# Fitting a nanobody to a zebrafish C16orf89 homolog

A helical leucine lies at the heart of this site on the UPF0764 protein C16orf89 homolog from Danio rerio, and two loops of the starting nanobody close around it. Every structure and change in binding described here comes from computation, not measurement.

Target sequence: DVIDNILMSLSKGITYFDMQGSNINLDGVVGYIILQAQLREATRTWPHSDFLSLSQRAAAISMLKRLSKSLSTAASTLQETDPKYFKEFEPILDSSFWSLPGEWSSTDPSLVYTSVRAMECYDEHMSDKCMTFLLGTWKDNGTPCIVTKTCRDTMTQFGCPHYSLSHQLLYFMIGTMKGCSKMLKGDLRLSRVNITVGHYKRIFCSNMMKSNQDIFKNSLTGQMQDIFIENILLCGLVGFSDFYKLDWLQSILTWQDQEAGCFGKEEDISHIFEEFLDAPHKRVKRREKTLTDGCSSHMTGVAVSALGGFLNFYLSEQDITKRPII

Starting nanobody: DVQLVESGGGLVQPGGSLRLSCAASGFTFSRYSVGWFRQAPGKEREFIGAISGSGDSTFYAISEKGRFTISRDNSKNTLYLQMNSLRPEDTAVYYCAASYGWPFYEDSSYDYWGQGTLVTVSS

Predicted complex (target, then binder):
């Protein structure tokens, strides 16, 4: 049962957070914040059904209670250990910030870029700064919804790969959730075409879908697992349900450490092998945090929130009143 | 062989309406974005708008202010352009075209072109 498998994995992920939440950085905690929003919605709208479904809902309610308690502790710790970053991103550490999709849509292969750059278009410092302008946290009592020319040019350019692509989508998601949609218009003189926020989201997710298809076809190893899951998380939150594929879910479930409940943990041979040969330095996110148990804070966060998205999607597929009318 | 064939052009009075069609064959229509261009006598060809392969995203030139509506029916391999409130300056040859990927608002982005259909707006 797909729902049972998701709930079992989430329970392990929440147990990991109960034990290690004070060591998880802000990026990882945001994943659990999004999961909190997803569990709250799932438990509120759980479809009517038999005794098994009631048992599943009860488990989700229990997980939501555990998660909510652990999140308050983790947020307090982040405020102490990384106060500047906490202050800049405090608004997204609230589950009510994260809108969940009201309806499902699909990506479009005809919107895939004809050319993709070999290297990331910008770094995390640039994207963080642009997001603080949207959030109004760029200074004390800053005005929200500021879109500078540099940020507009950076976040609307086409052809970006991997994390710069996913962060372009995240920029528009944060802007939308903050209420900044009108300020997010593209540069009309360059395109001569009216490109809406909705257009940007579909273009970005259509390319994130292409990237995931290529990654899945060619092998899901190492660093590529993280971006693969992030693409599912973000585009699923926008409402692109074609990311919720059964074989992609099954792969994610196999990557969870069964004892710890986390993701991104190096195994005995792999860990030793990388230390001996050369730690080929994949472009690691600047704030990636590998915990003392070898778990990845970022990968764990995106995995639990992606799984929360799968949960809500498959629950909506069971609820005939929520299915799209054909 | 790939073909795009426009139809529905003709003479119409100012303020009138006209619906153009573009029948596609020889390729997987739903995998392509398709769009409309026009070329008035003595002018460069200009982009009107395009619609993505699925039909879920429609893009219009900034100069287009809601008088034209682009749609597609993938079951019939057909692209449509509904033109309302027509003006004499809309007189042009109208072309449909198909593009495999993004971006698709410039002539150079399009792989296949139709022959064109003449629309004349005259009192």
């Amino acid at each position: 049962d797909v729902i049972d498998n998701i709930l079992m994995s989430l329970s392990k992920g929440i147990t990991y957070f109960d034990m290690q939440g004070s060591n998880i950085n802000l990026d990882g905690v945001v994943g659990y914040i999004i999961l909190q929003a997803q569990l709250r919605e799932a438990t509120r709208t759980w479809p009517h059904s038999d005794f098994l479904s009631l048992s599943q809902r009860a488990a989700a309610i229990s997980m939501l209670k555990r998660l909510s308690k652990s999140l308050s502790t983790a947020a307090s710790t982040l405020q102490e250990t990384d106060p500047k970053y906490f202050k800049e991103f405090e608004p997204i550490l609230d589950s009510s910030f994260w809108s969940l999709p009201g309806e499902w849509s699909s990506t479009d292969p005809s919107l895939v870029y004809t050319s993709v750059r070999a290297m990331e278009c910008y770094d995390e410092h640039m994207s963080d700064k642009c997001m603080t302008f949207l959030l109004g946290t760029w200074k004390d009592n800053g005005t929200p919804c500021i879109v500078t020319k540099t940020c507009r040019d950076t976040m609307t350019q086409f052809g970006c790969p991997h994390y710069s692509l996913s962060h372009q989508l995240l920029y528009f998601m944060i802007g939308t959730m903050k209420g900044c949609s009108k300020m997010l218009k593209g540069d009309l003189r360059l395109s001569r075409v009216n490109i809406t926020v909705g257009h940007y989201k579909r273009i970005f997710c259509s390319n994130m879908m292409k990237s995931n298809q290529d990654i899945f076809k060619n092998s899901l190893t190492g660093q590529m697992q993280d971006i693969f899951i992030e693409n599912i998380l973000l585009c699923g939150l926008v409402g692109f349900s074609d990311f919720y594929k059964l074989d992609w879910l099954q792969s994610i479930l196999t990557w969870q450490d069964q004892e710890a409940g986390c993701f991104g943990k190096e195994e005995d041979i792999s860990h030793i092998f990388e230390e001996f040969l050369d730690a080929p330095h994949k472009r690691v996110k600047r704030r990636e945090k590998t915990l003392t148990d070898g778990c990845s804070s970022h990968m764990t966060g995106v995995a639990v929130s992606a799984l929360g998205g799968f949960l809500n999607f498959y629950l909506s597929e069971q609820d005939i009143t929520k299915r799209p009318i054909i | 062989d790939v073909q795009l064939v426009e139809s529905g052009g003709g003479l119409v009075q100012p303020g009138g309406s006209l619906r153009l069609s573009c029948a596609a064959s020889g390729f997987t229509f739903s995998r392509y974005s398709v769009g409309w261009f026009r070329q008035a006598p003595g002018k460069e060809r200009e982009f009107i708008g395009a619609i993505s392969g699925s039909g879920d995203s429609t893009f219009y030139a900034i100069s287009e202010k809601g008088r034209f509506t682009i749609s597609r029916d993938n079951s019939k391999n057909t692209l449509y352009l509904q033109m309302n409130s027509l003006r004499p300056e809309d007189t042009a040859v109208y072309y449909c075209a198909a593009s495999y990927g993004w971006p698709f608002y410039e002539d150079s982005s399009y792989d296949y072109w139709g022959q064109g259909t003449l629309v004349t707006v005259s009192s």

Numbering runs sequentially along each chain, without an antibody scheme. The leucine is target L111, contacted by binder S52 and F59 in the CDR2 loop and W102 and F104 in CDR3. All edits are to the binder, and each mutant is compared with the reference, the best design so far.

## The loops around target D108, S110 and H199

Does the S52N+G101W mutant still hold onto the target as well as the starting design?

Prediction: No, it holds on far less well. Binder S52 normally hydrogen-bonds to target D108, while G101 in CDR3 grazes target S110, V112 and T114. The mutant cannot be placed reliably on the target. Crowding by either larger side chain is a plausible cause.

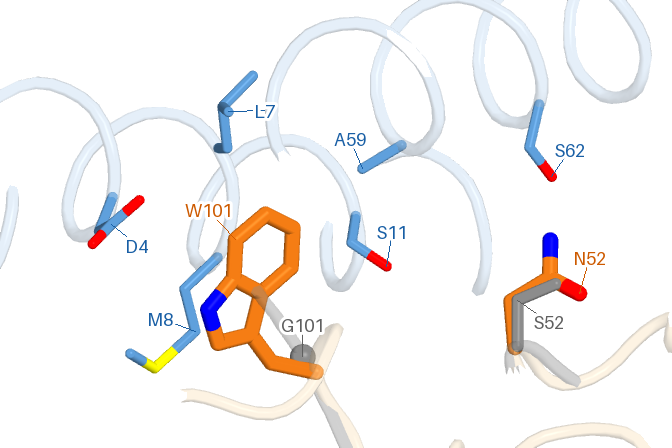
S52N+G101W, with the old binder laid onto the new pose near target L7, M8 and A59; old side chains are gray, new ones orange and target residues blue. The close-ups each come from a single predicted structure, whose polar contacts are dashed; a bond that most other predictions lack is treated as absent in the text.

If we introduce S33V, should we expect the binder to improve?

Prediction: No, expect no meaningful change. This CDR1 position trades a hydrogen bond to target S110 for packing against it, while binder F59 and F104 lose touch with target I203 and L111, respectively. The serine hydroxyl appears replaceable, but the reference stays.

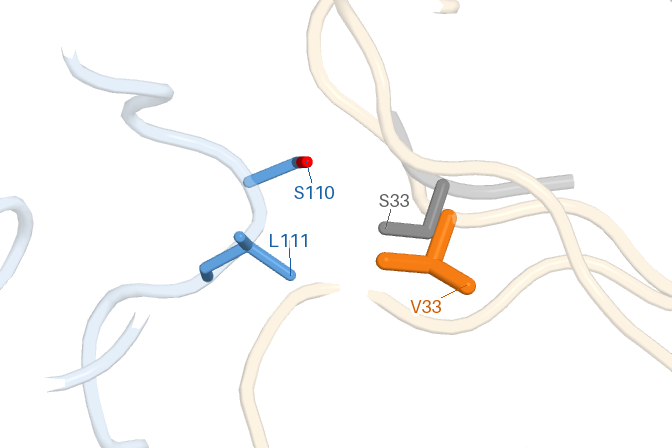
S33V beside target S110 and L111.

Is complex formation favoured or disfavoured by Y32L+T58Y?

Prediction: Strongly disfavoured. In the reference, Y32 in CDR1 only brushes target S110, and T58 in CDR2 hydrogen-bonds to target H199 through its backbone. The mutant has no dependable binding arrangement, which these contacts alone do not explain.

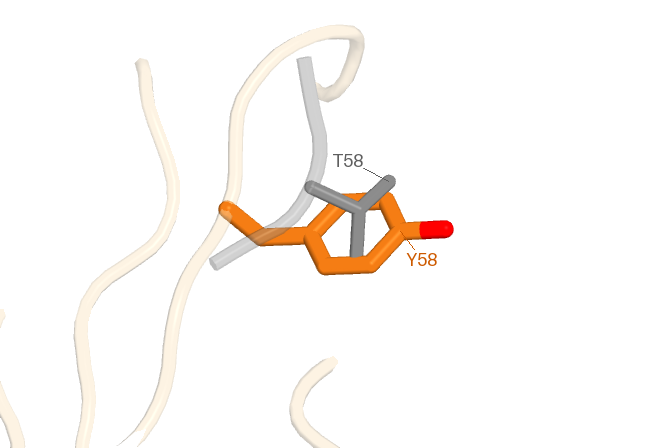
T58Y, with no target residue close enough to draw.

## CDR3 and the hydrophobic surface

If the binder carried S33A+Y105F, would its binding get stronger?

Prediction: Yes, it would get stronger. Binder A33 gives up the hydrogen bond to target S110 and keeps only a glancing contact. In CDR3, F105 retains the tyrosine's contact with target V193 and adds I195. Removing a hydroxyl may suit these nonpolar neighbours, though either edit could supply the gain. This mutant becomes the reference.

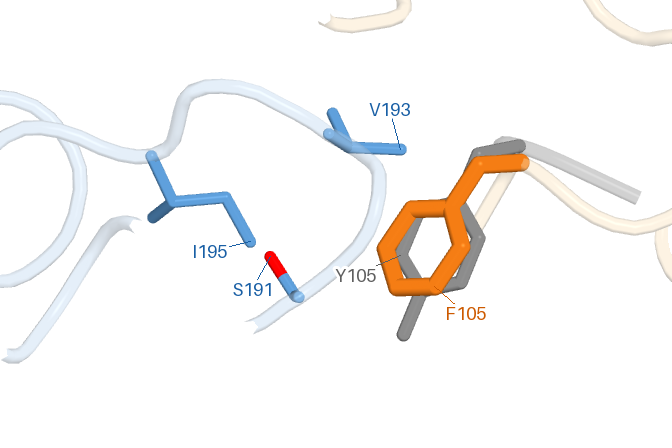
Y105F beside target S191, V193 and I195.

Does G53R+S57W+F59T+W102L leave affinity intact?

Prediction: No, affinity drops sharply. In the reference's CDR2, the G53 backbone hydrogen-bonds to target D108 and S110, S57 sits at the edge of contact, and F59 rests against target L111, H199 and I203. Binder W102 covers target L111, Y113, F158 and I203. No trustworthy complex emerges for the mutant, perhaps because it both crowds small positions and strips away aromatic packing.

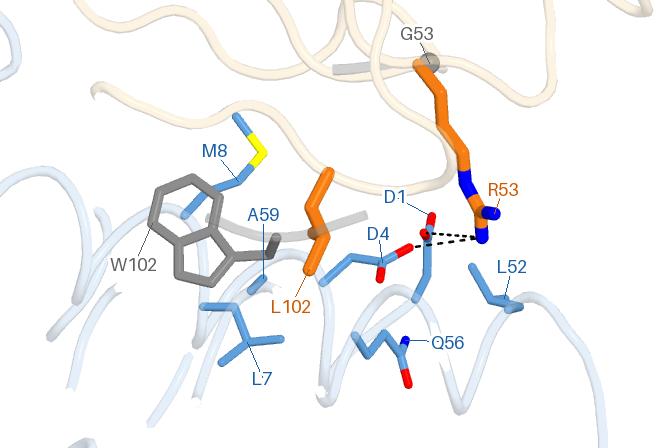
W102L and G53R, with the old binder laid onto the new pose near target D4, L7, L52 and Q56.

Is F105Y+E106S+D107P likely to make the binder stickier?

Prediction: No, likely less sticky. Binder Y105 keeps target V193 but loses I195. Its CDR3 neighbours at 106 and 107 make no lasting target contact before or after. Lost packing could contribute, as could the removal of negative charge or proline's restriction of the backbone.

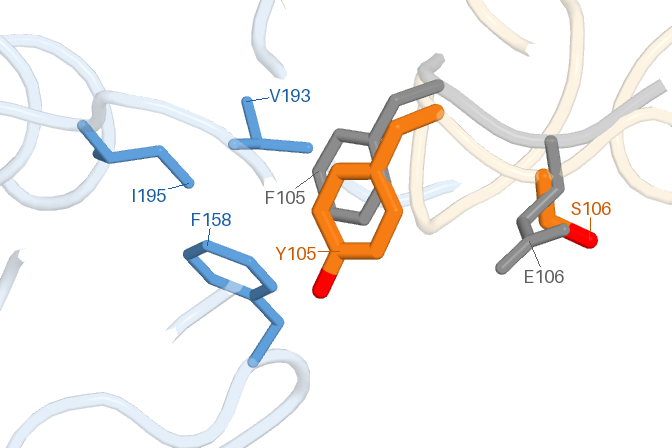
F105Y and E106S with target F158, V193 and I195.

Does the T58N+W102M+F104I+F105Y mutant hold onto the target as well as the reference?

Prediction: No, it holds on much less well. Alongside the CDR2 edit, it replaces both CDR3 rings that lean on target L111, and its position on the target becomes uncertain. Methionine and isoleucine are hydrophobic but may not reproduce those broad, flat surfaces. No single edit can be blamed.

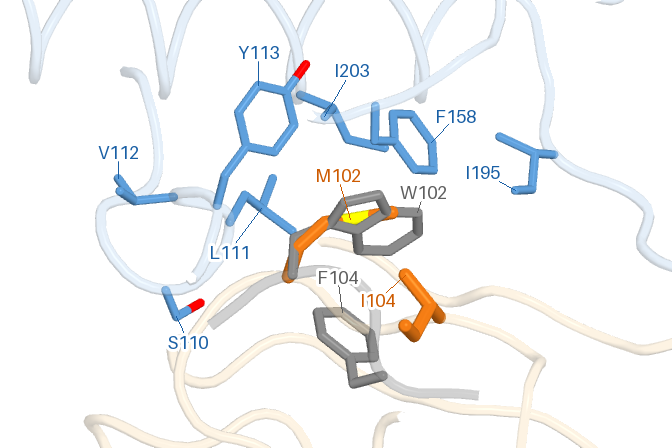
W102M and F104I with target L111, Y113, F158 and I203.

If we introduce F27R+F105Y+E106D+D107E, should we expect improvement?

Prediction: Yes, a slight improvement is expected. Binder Y105 again loses target I195, so that loss need not mean an overall decline. Position 27 in CDR1 and the swapped CDR3 acids have no stable target contacts. Elsewhere, binder F104 gains target S110, while binder G53 loses its hydrogen bond to target D108. Keeping the acids may help, but the contacts offer no clear explanation. This mutant becomes the reference.

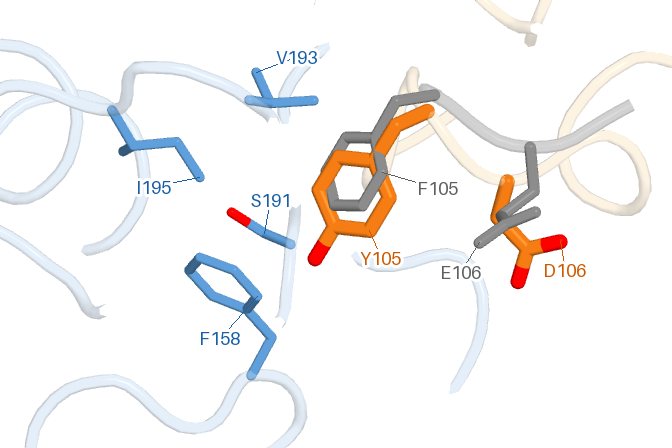
F105Y and E106D with target F158, S191, V193 and I195.

Is complex formation favoured or disfavoured by R27F+R31S+A98K+Y100T?

Prediction: Slightly favoured. In CDR1, the restored F27 stays out of steady contact, and S31 skims target S110 as arginine did. In CDR3, position 98 remains outside the interface, while the faint contact at 100 moves from target V112 to T114. The gain may be indirect, and all these edits carry forward.

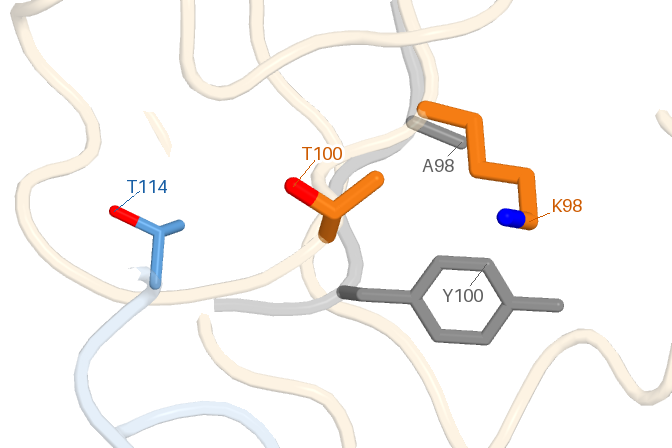
Y100T and A98K with target T114.

## The framework contact and the CDR3 backbone pairing

If the binder carried I62V+S63D+S99A, would its binding get stronger?

Prediction: No, it would stay about the same. Framework V62 preserves isoleucine's backbone hydrogen bond to target R192 and its packing with R192 and V193, but loses N194. Framework position 63 and CDR3 position 99 remain without a regular partner, while binder Y105 gains target S191. The shorter branched side chain seems tolerated, but the reference stays.

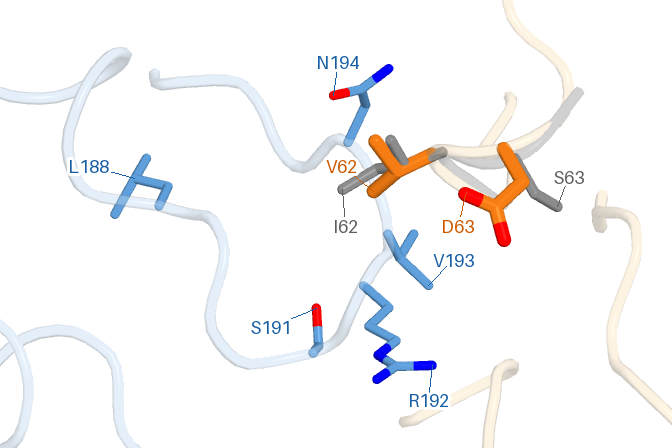
I62V and S63D beside target R192, V193 and N194.

Does A33T+W102V leave affinity intact?

Prediction: No, affinity drops. This happens even though binder T33 gains hydrogen bonds to target S110. Binder V102 keeps the backbone pairing with target V112 and T114 and most of tryptophan's packing partners, adding V112 but losing I195. A small side chain can touch similar neighbours while burying less surface, which may explain the decline, although threonine could also contribute.

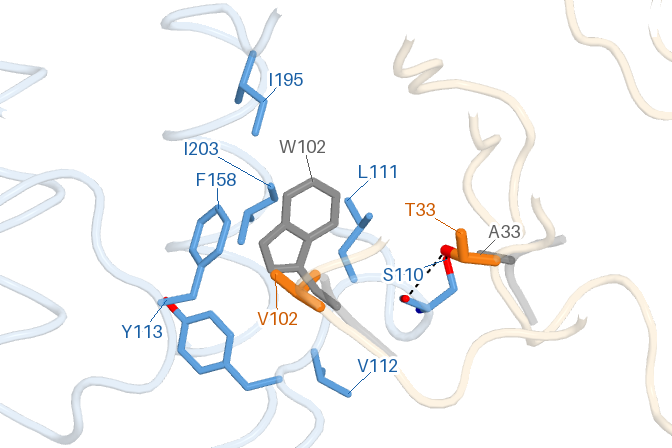
W102V and A33T with target S110, L111, Y113, F158 and I195.

## The rim and the target's H199 helix

Is S99A+E107Y likely to make the binder stickier?

Prediction: No, likely unchanged. Neither CDR3 position engages the target consistently before or after, so the new ring apparently finds nothing to rest against. The edits are not kept.

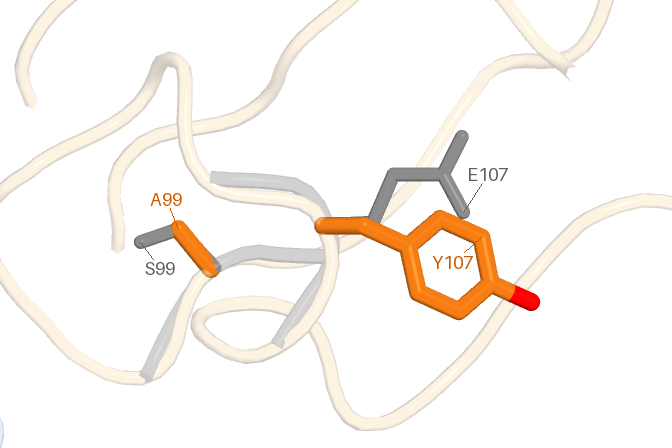
S99A and E107Y, with no target residue near enough to show.

Does the F59Y+S63E+S99A mutant still hold on as well as the reference?

Prediction: Yes, about as well. Binder Y59 meets target L111, H199 and I203 just as phenylalanine does, suggesting room for a hydroxyl. Framework E63 comes within light contact of target R192 without forming a salt bridge, and binder A99 adds no contact. The reference stays.

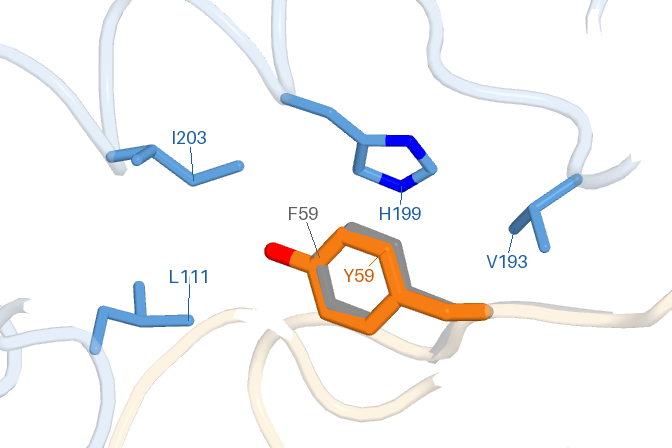
F59Y among target L111, V193, H199 and I203.

If we introduce S31R+K98A+S99A, should we expect a better binder?

Prediction: No, expect no meaningful change. Binder position 31 still only grazes target S110, and 98 and 99 stay outside the interface. Among several shifts elsewhere, binder D56 gains a salt bridge to target R202 and binder I62 loses target N194. A new salt bridge does not guarantee a net gain, and these edits are not kept.

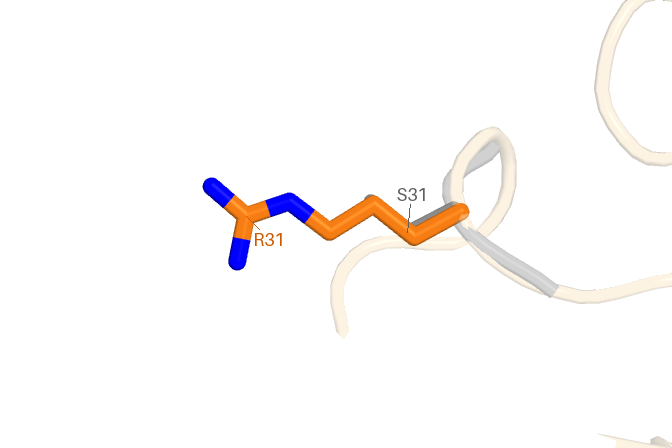
S31R, with no target residue within drawing distance.

## The whole interface

The best design is the reference formed by R27F+R31S+A98K+Y100T. Relative to the start it carries R31S+S33A+A98K+Y100T+E106D+D107E. It is predicted to bind far better than the starting nanobody, with a confidently modelled interface.

Final nanobody: DVQLVESGGGLVQPGGSLRLSCAASGFTFSSYAVGWFRQAPGKEREFIGAISGSGDSTFYAISEKGRFTISRDNSKNTLYLQMNSLRPEDTAVYYCAKSTGWPFYDESSYDYWGQGTLVTVSS

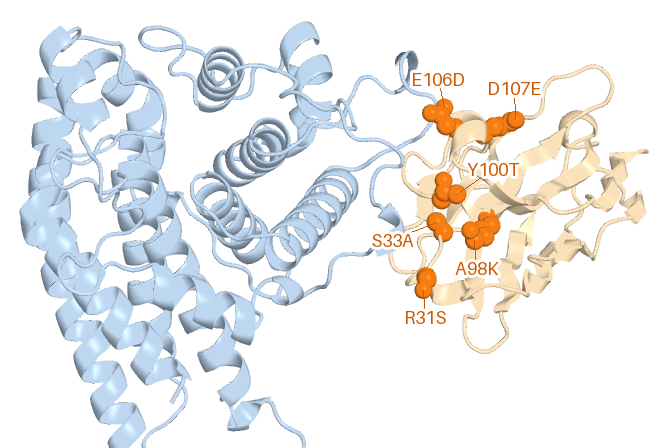
The final complex, with the target pale blue, the binder pale orange and side chains that differ from the start as orange spheres.

The predictions favour aromatic side chains around target L111: binder W102, F104, and phenylalanine or tyrosine at 59. Either of those last two rings can serve at binder 105 against target V193, which also meets framework F47 and an isoleucine or valine at 62.

The favoured designs keep small residues at binder 52 to 54, facing target D108 and S110, and glycine at 101. They also preserve backbone hydrogen bonds from binder 58, 60, 62 and 102, whereas the small side chain at 33 needs no hydroxyl. The predictions argue against enlarging binder S52, G53 or G101, replacing T58, removing the central rings or placing proline at 107, although each warning rests on edits made in combination.